Fitting a helical minibinder to a glutathione transferase from Myxococcia

The chemical problem at this site is a mixed surface. The target, a glutathione transferase from Myxococcia, presents methionines, leucines and aromatic rings on its helices, beside loops rich in arginine and lysine. A binder has to cover the greasy parts without stranding charged groups away from water or a partner. All structures and outcomes here are computed predictions, not assay measurements.

Target sequence: MLTVYHLETSRSDRVIWLLEELGLDYQVVTFDRDPKTMRAPEAMKALHPLAKAPMLGDGDRILIESGAIFEYLLGRYGDQPGRPQLAPKPSDPDWPDYLQWLHFAEGSAMLPMLLDHFEKAGMCGPVGSSQIAGMARSEMDRLFKALDGILAKQEWMAGPRFTAADCMMGWYIEMIELRGEIAPYPALQRYVAKLAARPARQRAKARAQKAH

Starting binder: SEEIYEIKDGEDPEAHLAAVYQFIMDSLKEIKPSLDPYKQEKLEAFRIFMGDMLDLSLEILDNIKDPADQREYAKSVAKSFKNLFEGFLDKVS

The 93-residue binder meets the target with three helices. Helix 1 rests on target T37 and M38, helix 2 runs past target R11, R33, H117 and F118, and helix 3 reaches target A121 and M123. Each trial mutates the best binder so far, called the template, and is compared with it.

Trial 1 changes Y to D at position 21, D to Q at 55, L to I at 56 and L to Q at 58, and is predicted to impair binding severely. In the template, Y21 lies against target R33 and M38, D55 forms a salt bridge with R33, and L56 and L58 touch F118 and R39, respectively. The variant cannot be placed reliably, and no single mutation can be blamed.

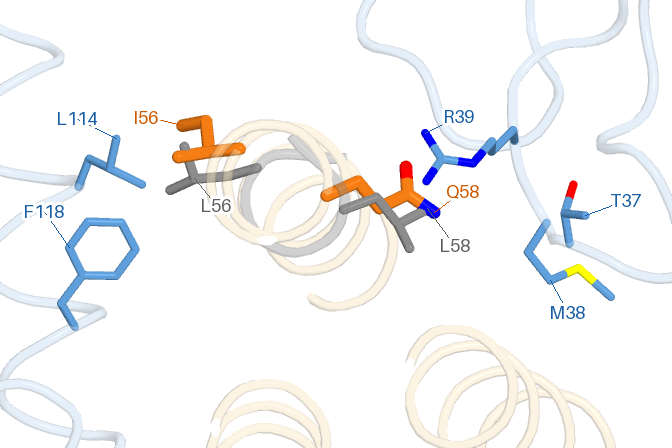
L to Q at 58 and L to I at 56, overlaid on the earlier pose near target M38, R39, L114 and F118, with old side chains gray, new ones orange and target residues blue. Each close-up shows one of several predicted models, with close polar atoms joined by dashes; the text goes by what most predictions agree on, which may be fewer bonds.

Trial 2, R to K at position 47 in helix 2, leaves predicted binding about the same. The arginine grazes target T9 and H212, while the lysine settles against T9. Either long cation seems to serve, and the template stays.

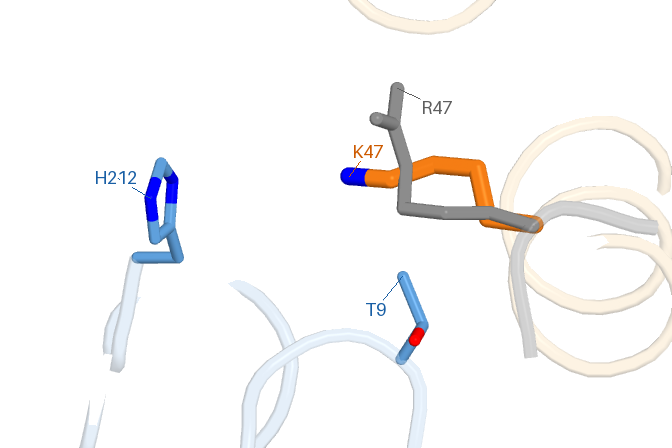
R to K at 47, with target T9 and H212.

Trial 3, S to A at position 57 in helix 2, is predicted to be tolerated, without benefit. Neither side chain keeps steady contact with the target, which may be why the hydroxyl is dispensable. The serine is retained.

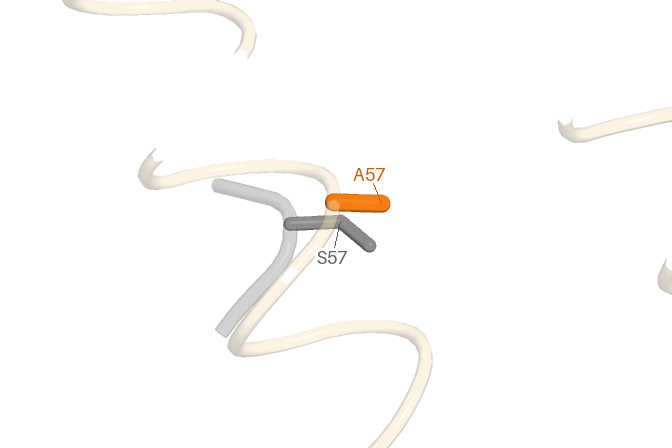
S to A at 57, with no target residue near enough to draw.

Trial 4, S to G at position 80 in helix 3, is predicted to improve binding. The serine sits against target M123, whereas glycine only brushes A121 and M123. Elsewhere, binder Y21 gains a hydrogen bond to target T9, Y38 reaches L178, and R47 pairs with E8. Removing the side chain may let the binder seat more comfortably. This becomes the template.

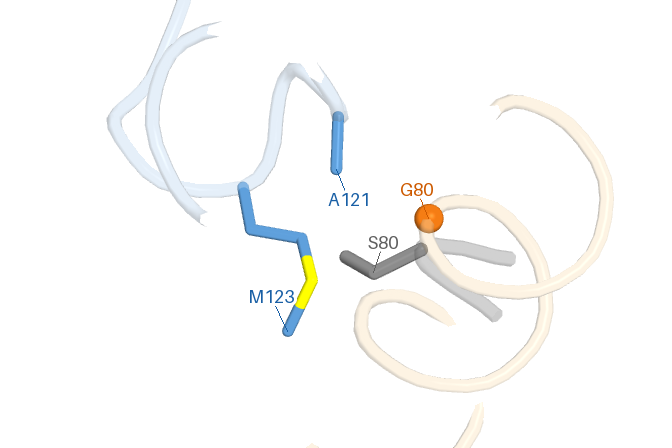
S to G at 80, with target A121 and M123.

Trial 5 changes F to Y at position 49, D to N at 55, L to M at 56 and L to N at 58, and is predicted to bind worse. Of target M110, M113, H117 and M175, which surround F49, the tyrosine keeps only H117. N55 reduces the salt bridge with target R33 to a hydrogen bond, M56 keeps F118 but trades L114 for M123, and N58 still touches R39. A hydroxyl among methionines and a lost charge pair are both plausible costs, but cannot be separated. The set is dropped.

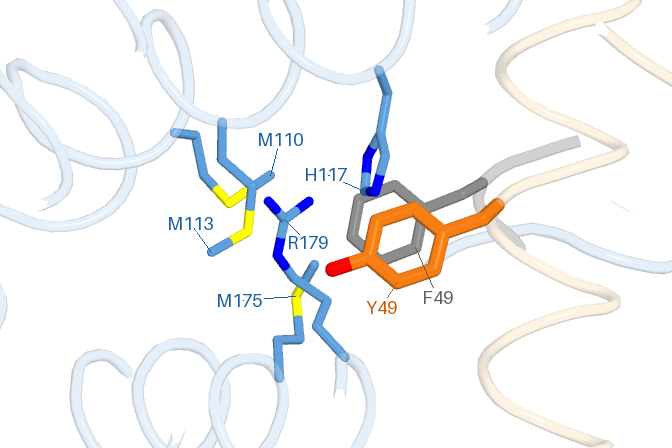
F to Y at 49, with target M110, M113, H117, M175 and R179.

Trial 6, E to F at position 41 in helix 2, is strongly disfavored by the calculation. The glutamate's salt bridge with target K205 gives way to ring packing against A196, R201 and K205, and binder F49 loses target M110 and M113. The ring apparently shifts the binder at the expense of better contacts, so E41 stays.

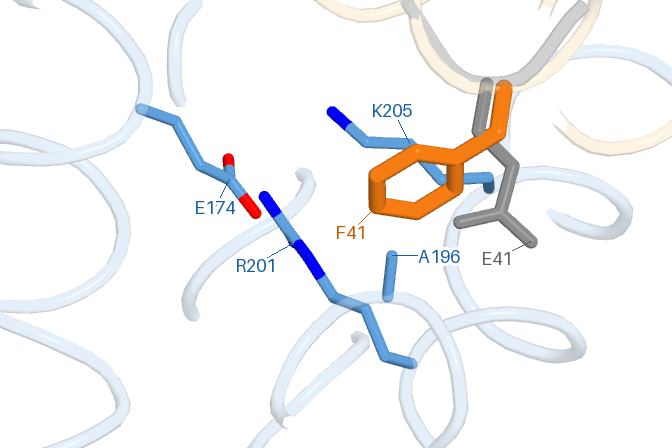
E to F at 41, with the old binder overlaid on the new pose near target E174, A196, R201 and K205.

Trial 7, A to E at position 18 in helix 1, is predicted to be very damaging. Both side chains touch target T37 and M38, but with glutamate, binder Y21 loses target T9 and R33. The larger residue may be pushing helix 1 out of place, and it is not kept.

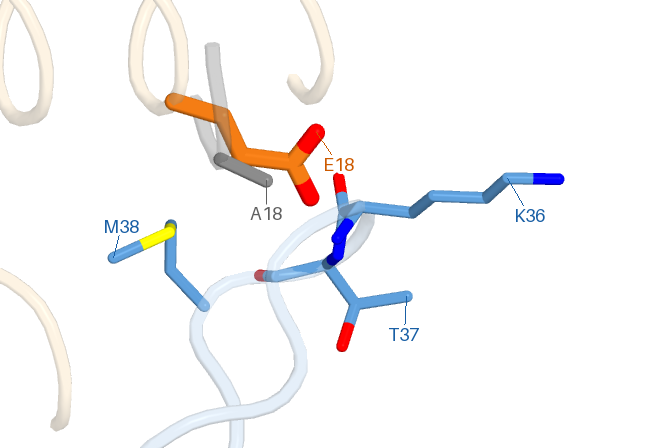
A to E at 18, with target K36, T37 and M38.

Trial 8 puts in A to Y at position 18, and the modelled interaction gets much weaker. Where alanine nestles against target T37 and M38, tyrosine yields no trustworthy binding geometry. Crowding is a reasonable guess, and the template is unchanged.

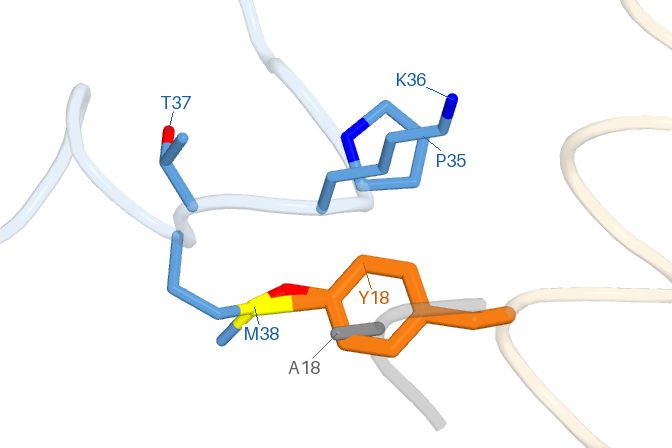
A to Y at 18, with target P35, K36, T37 and M38.

Trial 9, A to Q at position 18, is predicted to bind far worse. Glutamine keeps both target neighbors and adds a hydrogen bond to the T37 backbone, yet binder E14, Y21 and Y38 each lose a contact. With charged, aromatic and neutral polar replacements all disfavored, size is the likely common cause. Alanine stays.

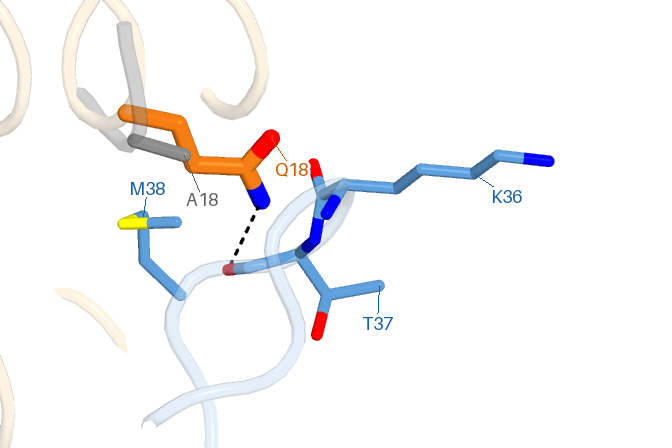
A to Q at 18, with target K36, T37 and M38.

Trial 10, A to K at position 15 in helix 1, makes little difference to the prediction. Alanine only skims target K36, and lysine finds no lasting partner, presumably remaining in solvent. It is not adopted.

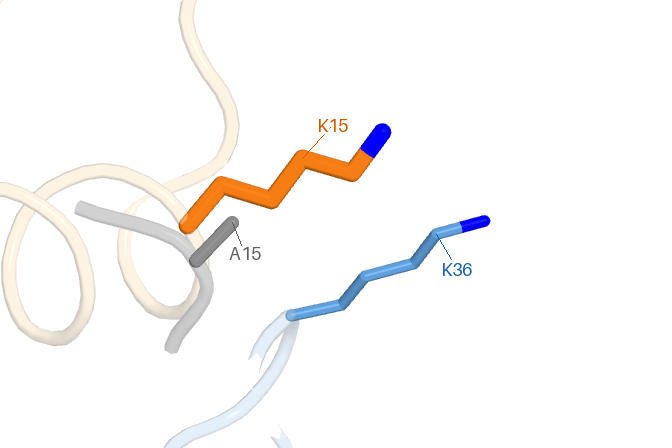
A to K at 15, with target K36.

Trial 11, L to V at position 54 in helix 2, is predicted to be tolerated. Leucine rests on target M38, while the shorter valine just reaches R33 and M38. That packing seems to contribute little, but with no gain the template keeps leucine.

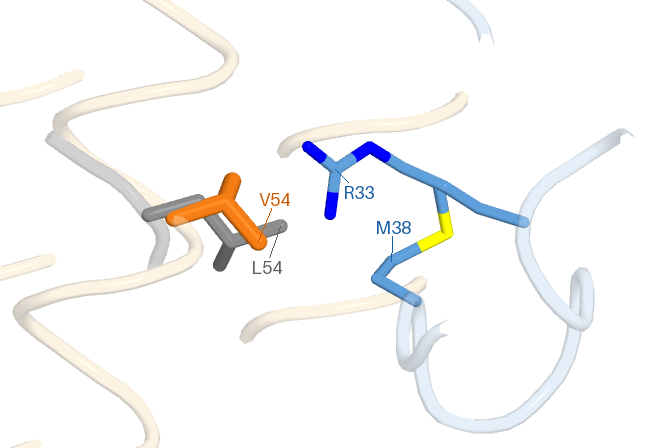
L to V at 54, with target R33 and M38.

Trial 12, K to E at position 42 in helix 2, is neutral in the calculation. Lysine donates a hydrogen bond to the backbone of target L178, which glutamate cannot do. Binder K91 picks up a bond to that backbone and may compensate. K42 remains.

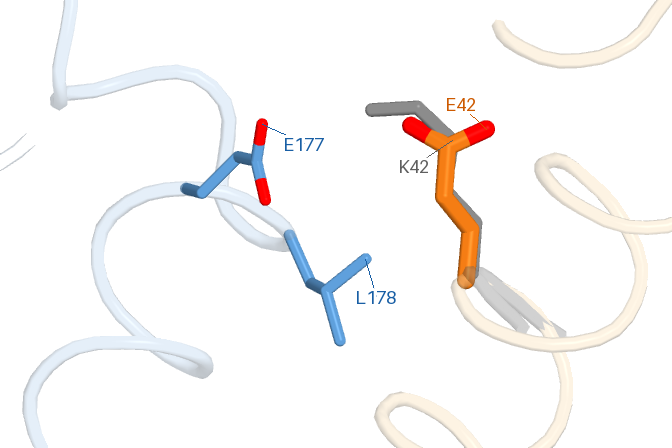
K to E at 42, with target E177 and L178.

Trial 13, M to A at position 53 in helix 2, is predicted to improve binding greatly. Methionine touches target H117, F118 and M123, and alanine only F118. However, binder F49 gains target L114 and R179, plus a hydrogen bond from its own backbone to H117. The methionine may have been a spacer holding the helix off the surface. Despite a few lost contacts elsewhere, this becomes the template.

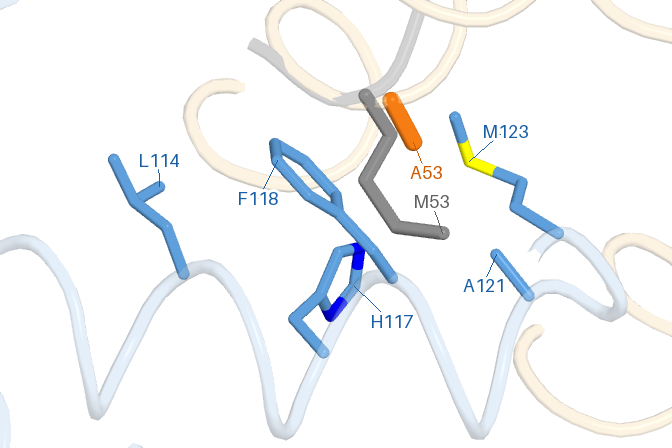
M to A at 53, with target L114, H117, F118, A121 and M123.

Trial 14, G to A at position 80, is predicted to impair binding sharply. Glycine lightly meets target K120, A121 and G122. The added methyl presses on A121, while binder S57 and Y73 lose target M123 and F49 loses M175. Together with the serine comparison, this suggests that even a small side chain is in the way. Glycine stays.

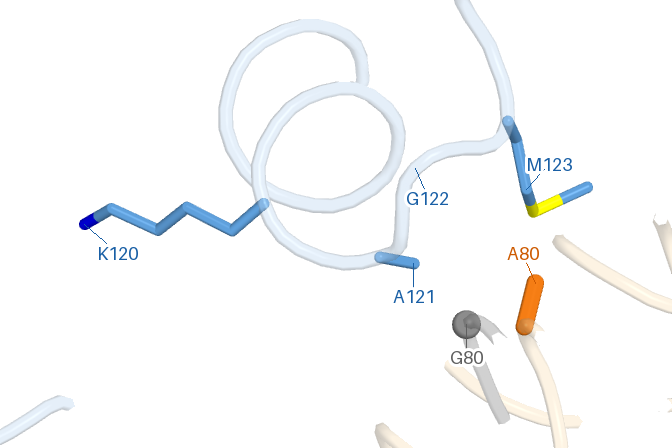
G to A at 80, with target K120, A121, G122 and M123.

Trial 15, I to N at position 48 in helix 2, is heavily disfavored by the calculation. Asparagine still touches target R11, as isoleucine does, and adds a hydrogen bond to T9, but binder F49 loses target M110. The new bond probably cannot repay the loss of nonpolar surface and the cost of shedding water from an amide. I48 is kept.

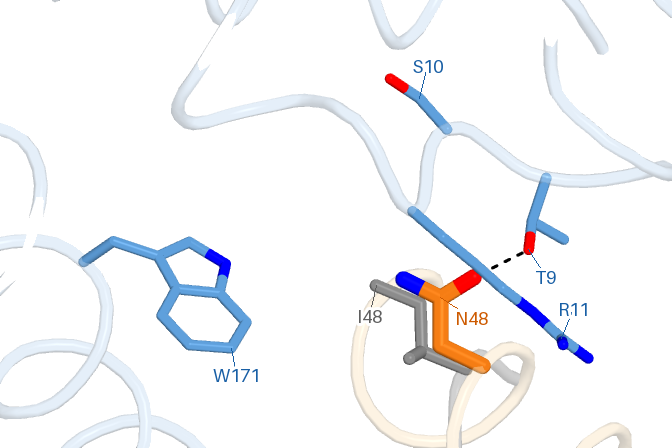
I to N at 48, with target T9, S10, R11 and W171.

In trial 16, Y to I at position 21, the modelled interaction becomes far weaker. Tyrosine hydrogen-bonds to target R33 and lies against R33 and M38, whereas isoleucine retains only M38. Binder Y73 and V77 also lose target M123. Hydrophobicity alone seems unable to replace the ring's reach and its hydroxyl, so Y21 stays.

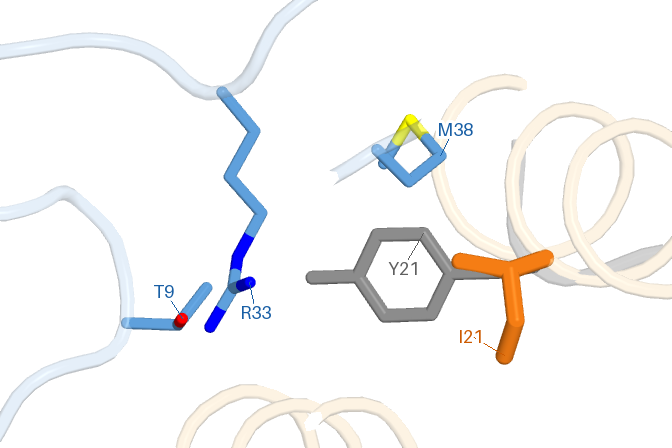
Y to I at 21, with target T9, R33 and M38.

Trial 17 changes E to A at position 14, M to Q at 50, L to V at 54 and Y to F at 73, and is predicted to be advantageous. A14 gives up a salt bridge with target R39, V54 leaves M38 and grazes R33, and F73 keeps the packing on M123. Q50 hydrogen-bonds to target H117, which methionine only brushed, while the bond from binder F49's backbone to H117 disappears. The glutamine may help, but nothing isolates it, and V54 alone was neutral on an earlier template. All four are carried forward.

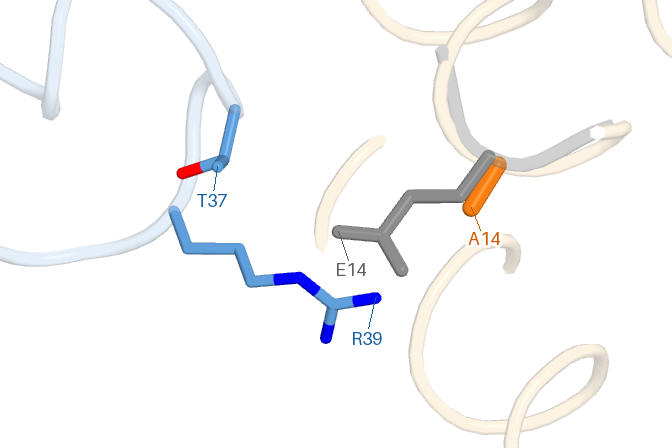
E to A at 14, with target T37 and R39.

That variant is the best overall, combining A14, Q50, A53, V54, F73 and G80. It has a confidently modelled interface and is predicted to bind far better than the starting binder.

Final binder: SEEIYEIKDGEDPAAHLAAVYQFIMDSLKEIKPSLDPYKQEKLEAFRIFQGDAVDLSLEILDNIKDPADQREFAKSVAKGFKNLFEGFLDKVS

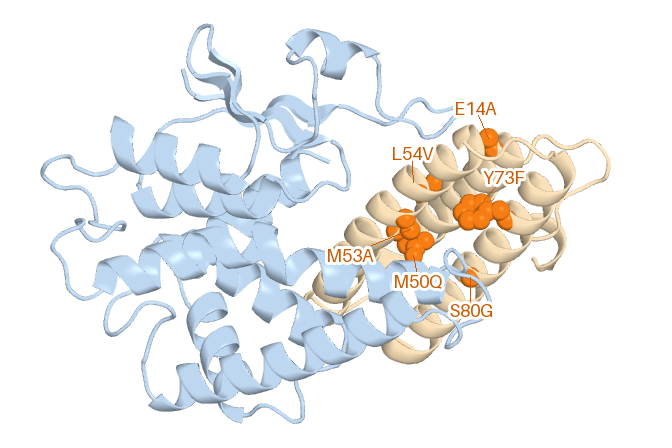
The final complex, with the target pale blue, the binder pale orange and side chains that differ from the start as orange spheres.

For this target, the predictions favor a close fit with large side chains in selected places. Binder F49 supplies a nonpolar ring to the patch around target M110, M113, L114 and M175, although it was never varied alone. Position 48 prefers isoleucine to an amide beside target R11, and position 21 prefers tyrosine against R33 and M38. Acids at binder positions 41, 52, 55 and 62 pair with target K205, R11, R33 and R39, respectively, with only E41 tested on its own. Binder positions 15, 42, 47, 54 and 57 tolerate the single mutations tried.

Where the surfaces approach closely, the predictions favor small residues: alanine at 18 against target T37 and M38, alanine at 53 against F118, and glycine at 80 beside A121. They argue against adding bulk there, and against accepting a new hydrogen bond that disturbs the packing around it.